# A minibinder for a polymerase nucleotidyl transferase domain-containing protein

The surface this binder covers combines nonpolar side chains, a loop with exposed backbone, and a helix rich in charged and polar residues. It belongs to a polymerase nucleotidyl transferase domain-containing protein from the PVC group of bacteria.

Target sequence, possibly a single domain: MAGCPALRYIPFTMNAEPLIRKIVRAANAARLEVIVIGNAGAALNGAPVTTVDFDFFVRDIEGSMDKIRALAKHLSAVVVLAASPLSRTVRVENEKDNLYIDIIDCPAGLPSFASVRKRSMELEFGRGHSCVHVASLDDIIRSKKALGRPKDNAVLPLLELTLDEQRKQQEEGAQPRP

Starting binder, 63 residues: LIGLLLYFTPTQIVEFMAEIARYEGDKESKRLAKKASKLDTNDVRDQARINLLFIQLAKHVSQ

Modelled complex:
């Protein structure tokens, strides 16, 4: 049983294959480079928030449109363009599967894709099947502050609390234990 | 495993950690699960602590 981690925990994993694993596998298959931001990114950093919607930061929507369409095809989803082509967002959705992904190439308050990716963490889903970059909690907090919507401001204290705990763990891991 | 954080409550995460530790049987997995089991699942700071311990456990067992 050393081969497949998911099979080692069958009582817990058979009833809860996370949608995120399907989405990440599809993004990798489409060769679309993404960084998970927003509340899903916060949750994957340890914040106790509940969301199934995904926000993906990409380099360039116009230059990536073929890959975005491939992502949608892998997910049996449709690509929904914004009302204005200047909005710099695209939505990939499959209503039947309750799957909603917002793709954005100029998220509020964030620097370049390369800079955010450098600060991101890489998470594996499955036995080396798929990896995804998740924005650092610092960058997610920065983005929510820039958006400034009431729902973003309401979650900020929780994210700051989680960041504080994250940093405490890093300090504990760097210091010898008595 | 980390994707479970998107869908499950801190109470459920503590339960998953206990089951993982029982299956793996090693000292570090048991240490992490025990530490999480002592936290207050109704306290938001402890909820974050539970999730961070789960991330450590998930990284440990994937090695």

All structures and binding outcomes here are computed, not measured. Each mutant is built on and compared with the reference, the best design so far. Substitutions are always in the binder.

## Contacts along helices 2 and 4

Would the I20L/I55V mutant be predicted to bind less well than the reference?

Result: Yes, less well. In the reference, Ile20 on binder helix 2 rests against target Tyr9, and Ile55 on helix 4 against target Asn45. Neither replacement holds a steady contact, and binder Leu6, Phe8 and Phe16 each lose a partner. Shape and reach may matter even between similar side chains, but neither substitution can be blamed alone.

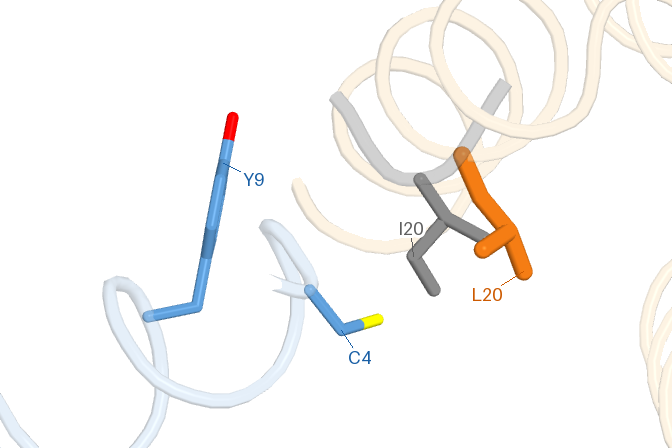
I20L near target Cys4 and Tyr9, with the old side chain gray, the new one orange and target residues blue. Only one of the repeated predictions is pictured each time, with dashes for its possible hydrogen bonds; the text counts only contacts that most of the models share.

Does predicted binding survive F16I/A48F intact?

Result: No, it weakens. Binder Ile16 loses the contact that phenylalanine makes with target Phe12. Binder Ala48 sits against target Thr162, whereas the much larger Phe48 also meets target Gly46, Glu165 and Gln166. The binder shifts, gaining some contacts but losing the hydrogen bond from its Tyr7 to the backbone of target Ile20. The ring may be too bulky for the original fit.

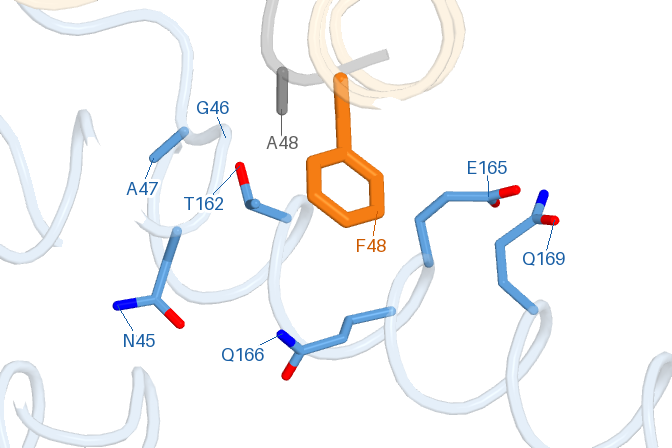
A48F among target Gly46, Thr162, Glu165 and Gln166.

Is F16M/I20R a help, a hindrance, or neither for modelled binding?

Result: Neither, really. Binder Met16 lets go of target Phe12, Arg20 lies against target Ala6 instead of Tyr9, and binder Phe8 picks up target Thr13. The original helix 2 contacts seem replaceable, which casts suspicion on I55V in the first mutant. The starting design remains the reference.

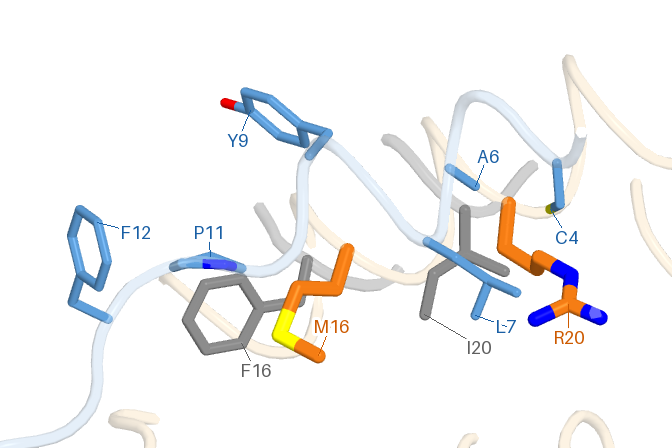
F16M/I20R with target Ala6, Tyr9 and Phe12.

## Helix 1 and the nonpolar patch

What happens to predicted binding in the G3F mutant?

Result: It likely goes up. Binder Gly3 has no side chain and only grazes target Pro18, Ile20, Leu44 and Phe125. Phe3 settles against target Ile20 and Phe125, and burying this greasy surface probably explains the gain, even though binder Phe8, Phe16 and Ile20 lose contacts. G3F is carried forward in the new reference.

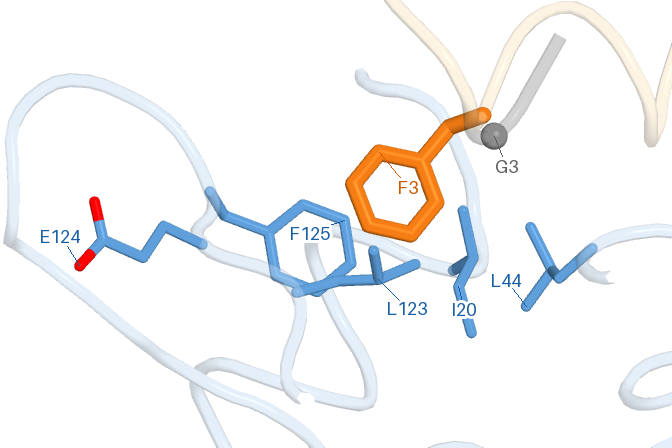
G3F beside target Ile20, Leu44 and Phe125.

If L5Q/F16I were adopted, would it be worth keeping?

Result: No, predicted binding declines. Binder Leu5 brushes target Ala43, Gly46 and Val49, while Gln5 hydrogen-bonds to the backbone of target Ala43 and Leu44. Binder Leu6 moves from target Ala40 to Ala43, and position 16 loses a faint contact with target Ala6. The new hydrogen bonds may not repay the cost of taking an amide out of water, though F16I could also be responsible.

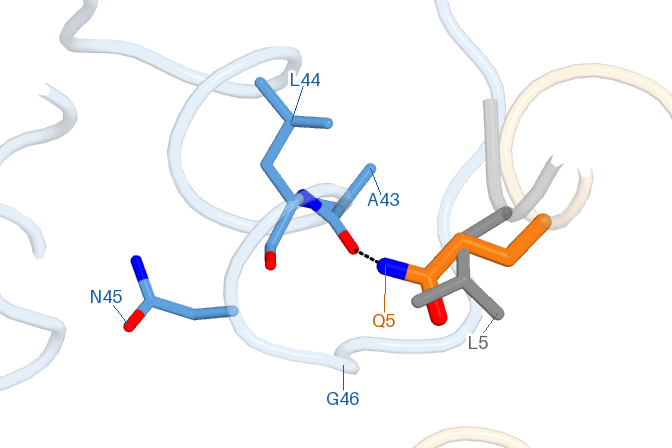
L5Q beside target Ala43, Leu44, Asn45 and Gly46.

## The target's charged helix and its surroundings

Does R49W/I55N reduce the binder's predicted affinity?

Result: Yes, sharply. In the reference, binder Arg49 forms a salt bridge with target Glu165, and binder Ile55 leans on target Asn45. The mutant cannot be placed reliably on the target, so its contacts are unknown. Losing a charge pair and a nonpolar contact together is a plausible cause.

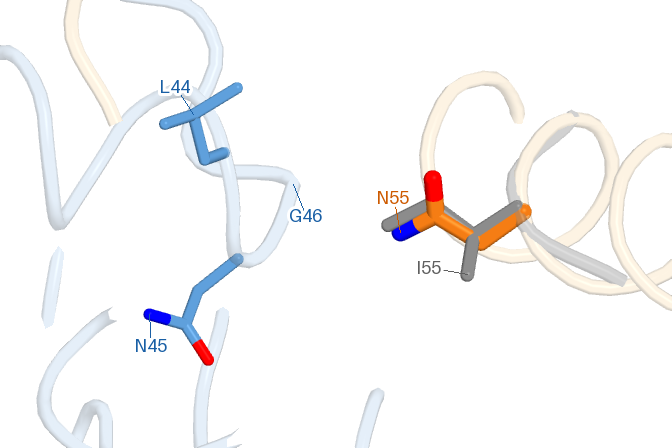
I55N, laid onto the earlier design's pose, near target Leu44, Asn45 and Gly46.

Would R49K/L52G be expected to bind less well than the reference?

Result: Yes, less well. Binder Lys49 keeps the positive charge but loses the salt bridge to target Glu165, and its backbone instead hydrogen-bonds to target Gln169. Binder Leu52 covers target Glu165 and Gln166, whereas Gly52 only skims Gln169. Glycine also tends to destabilize helices, so either substitution could contribute.

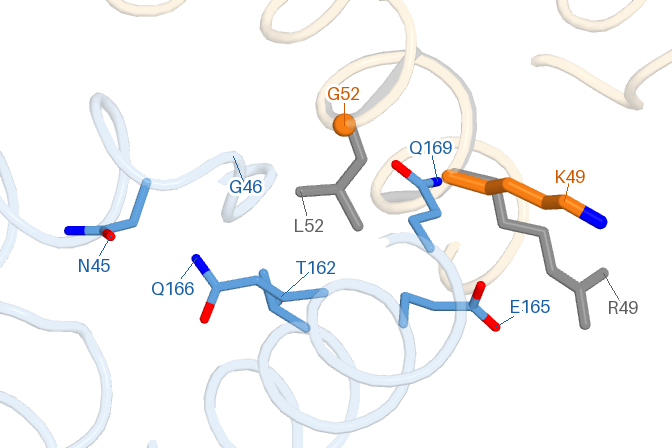
R49K/L52G facing target Glu165, Gln166 and Gln169.

Does computed binding come through K35V intact?

Result: Yes, about unchanged. Lys35, on binder helix 3, scarcely reaches target Glu172, and Val35 has no lasting partner. There seems to be little interaction to lose here, and the reference stays as it is.

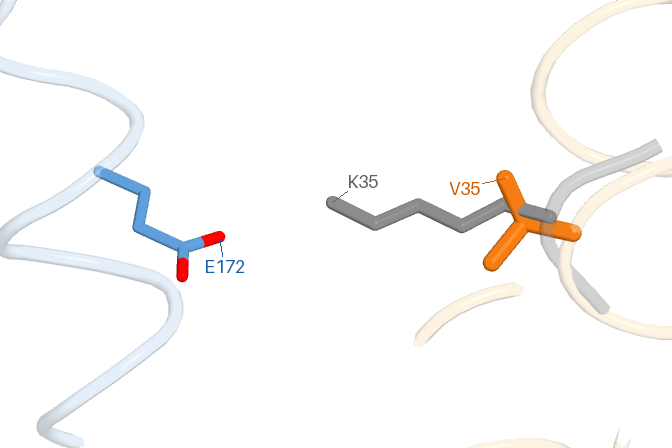
K35V near target Glu172.

What is the verdict on F16N/R45T for predicted binding: help, hindrance, or neither?

Result: Neither. Binder Thr45 still lies against target Leu161 and Glu165 but lacks arginine's salt bridges to target Asp164 and Glu165. It also removes a positive charge near target Lys168, which may offset that loss. Binder position 16 trades a glancing contact with target Ala6 for one with Tyr9. The pair is not kept.

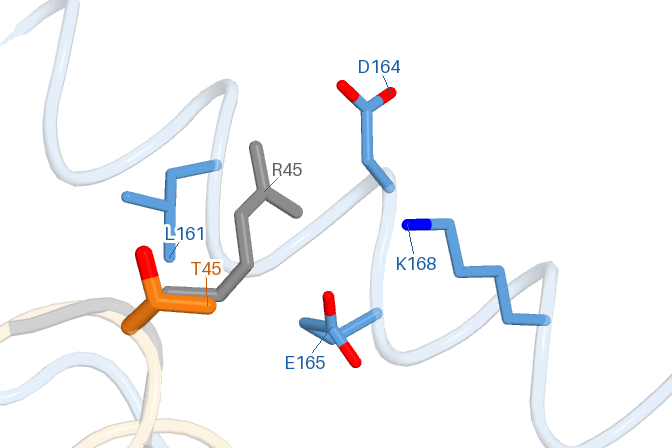
R45T opposite target Leu161, Asp164, Glu165 and Lys168.

## The N-terminal rim and the face of helix 4

What happens to modelled binding with L1M/Y23F?

Result: It likely rises. In the reference, binder Leu1 touches target Met1, and binder Tyr23 lies along target Gly3, Cys4 and Pro5. Neither replacement keeps a steady hold on the target, so the contacts do not explain the gain or show which substitution supplies it. Both join G3F in the new reference.

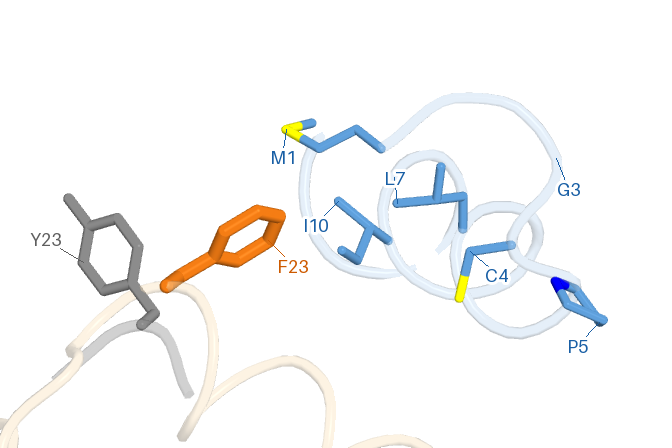
Y23F near target Met1, Gly3, Cys4 and Pro5.

Would L52F be worth keeping for binding purposes?

Result: No, predicted binding falls steeply. Binder Phe52 retains leucine's contacts with target Glu165 and Gln166 and adds Thr162 and Gln169. However, binder Arg45 loses its close packing against target Glu165, and binder Ile55 leaves target Asn45. The rigid ring probably fits poorly enough to disturb its neighbours, despite touching more residues.

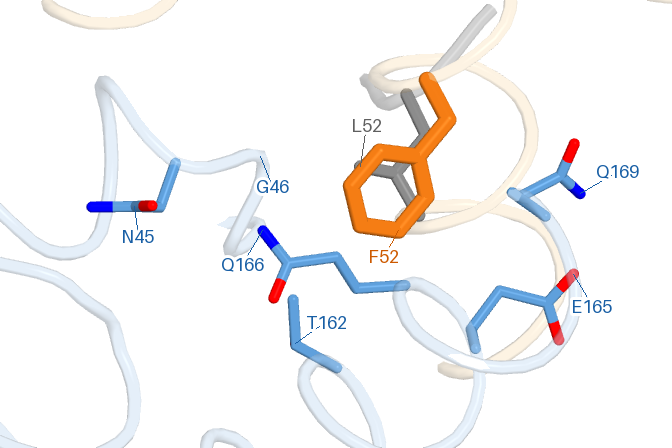
L52F among target Asn45, Thr162, Glu165, Gln166 and Gln169.

Does F23E/A48V lower the computed affinity?

Result: No, it leaves it about as is. Binder Val48 keeps alanine's contact with target Thr162 and also reaches target Pro48, Leu161 and Glu165. Binder Glu23 just brushes target Arg8, where Phe23 has no steady partner. Position 48 appears to accept a modest nonpolar enlargement, but the pair is not carried forward.

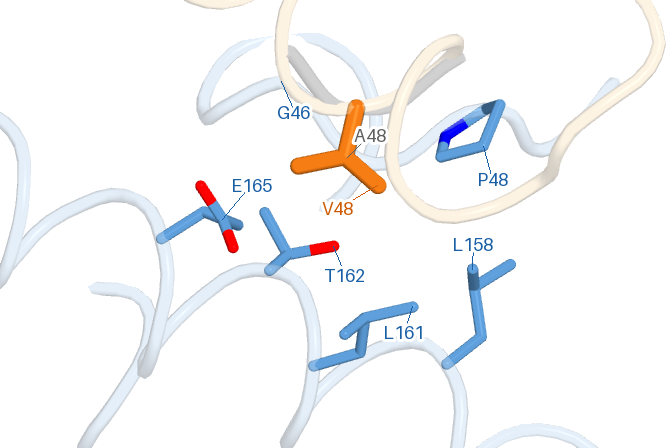
A48V among target Pro48, Leu161, Thr162 and Glu165.

Is the E19D/R22Q mutant predicted to bind less well than the reference?

Result: No, about as well. Neither binder position engages the target steadily before or after, which probably explains the tolerance. New contacts from binder Phe16 to target Tyr9 and binder Phe23 to target Gly3 bring no evident benefit, and the reference stands.

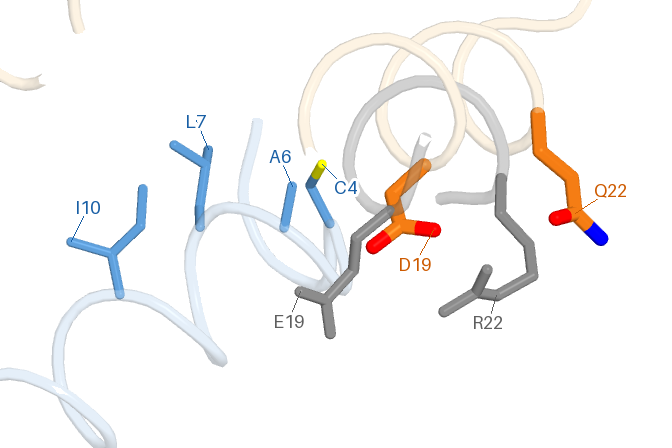
E19D/R22Q with target Cys4, Ala6, Leu7 and Ile10.

Does predicted binding survive L52H intact?

Result: No, it weakens greatly. Like leucine, binder His52 meets target Glu165 and Gln166, and it adds a contact with target Gln169 and a hydrogen bond to the Thr162 backbone. Since glycine and phenylalanine also appear in poorer mutants, this site seems to suit leucine's size and aliphatic shape.

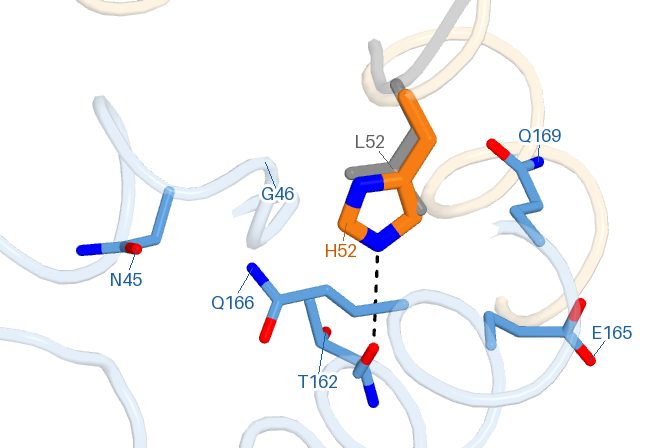
L52H facing target Thr162, Glu165, Gln166 and Gln169.

Does L53F help modelled binding, hinder it, or neither?

Result: Neither, really. Binder Leu53 hardly reaches target Gln169, while Phe53 rests against it. Covering a flexible polar side chain at the edge of the interface probably offers little, and the substitution is not kept.

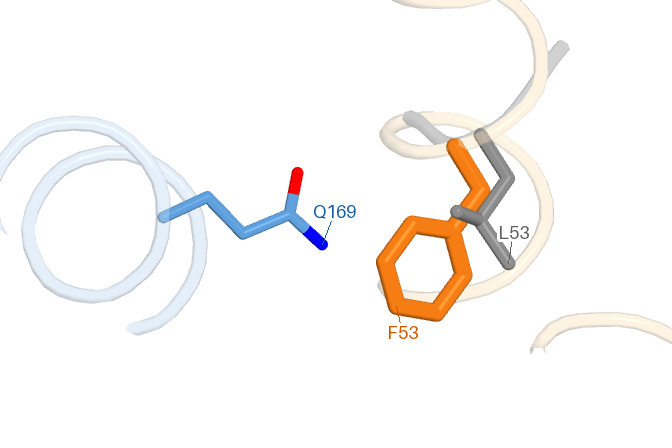
L53F beside target Gln169.

What happens to expected binding in the R22F/A48D mutant?

Result: It likely drops a long way. No reliable complex emerges, so only the reference contacts offer clues. Binder Arg22 has no steady partner, whereas binder Ala48 sits against target Thr162. Aspartate there would bury a negative charge near target Glu165, making A48D the likelier cause, though it is not tested alone.

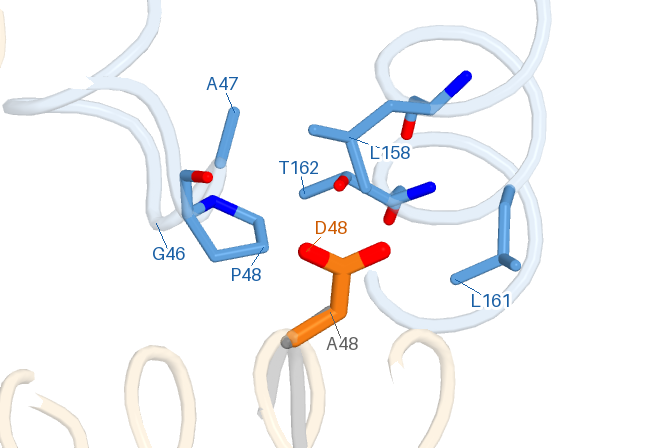
A48D, laid onto the earlier design's pose, near target Pro48, Leu161 and Thr162.

## The whole interface

The best design overall is L1M/G3F/Y23F, which has a confidently modelled interface and is predicted to bind far better than the start.

Final sequence: MIFLLLYFTPTQIVEFMAEIARFEGDKESKRLAKKASKLDTNDVRDQARINLLFIQLAKHVSQ

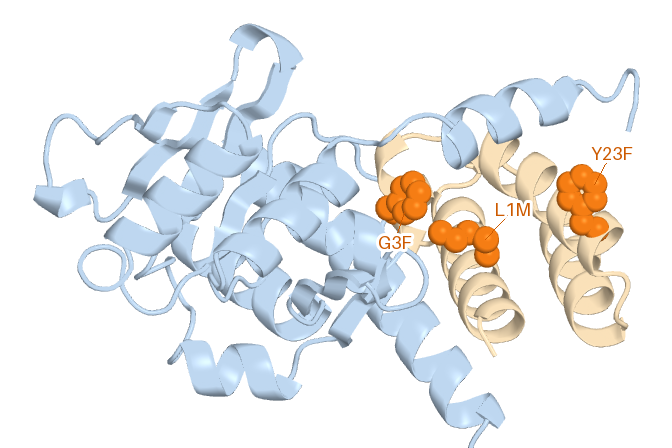
The final complex, with the target pale blue, the binder pale orange and the L1M/G3F/Y23F side chains as orange spheres.

The predictions favor an interface carried by binder helices 1 and 4. On helix 1, they favor an aromatic residue at position 3, where phenylalanine covers target Pro18, Ile20, Arg21 and Phe125. Nonpolar binder Ile2 and Leu6 flank it, and binder Tyr7 hydrogen-bonds to the target Ile20 backbone, although these three are never varied.

On helix 4, the clearest predicted preference is for Leu52 against target Glu165 and Gln166. Paired substitutions also suggest a small nonpolar residue at binder position 48, arginine at 49 opposite target Glu165, and isoleucine at 55 against target Asn45. At the rim, binder Met1 and Phe23 are favored together for unclear reasons, while binder positions 19, 22, 35 and 53 each tolerate a substitution.

The predictions argue against rings at binder position 52 and, less directly, against glycine there, bulk or negative charge at 48, and smaller or polar residues at 55. They do not reward extra contacts or hydrogen bonds for their own sake.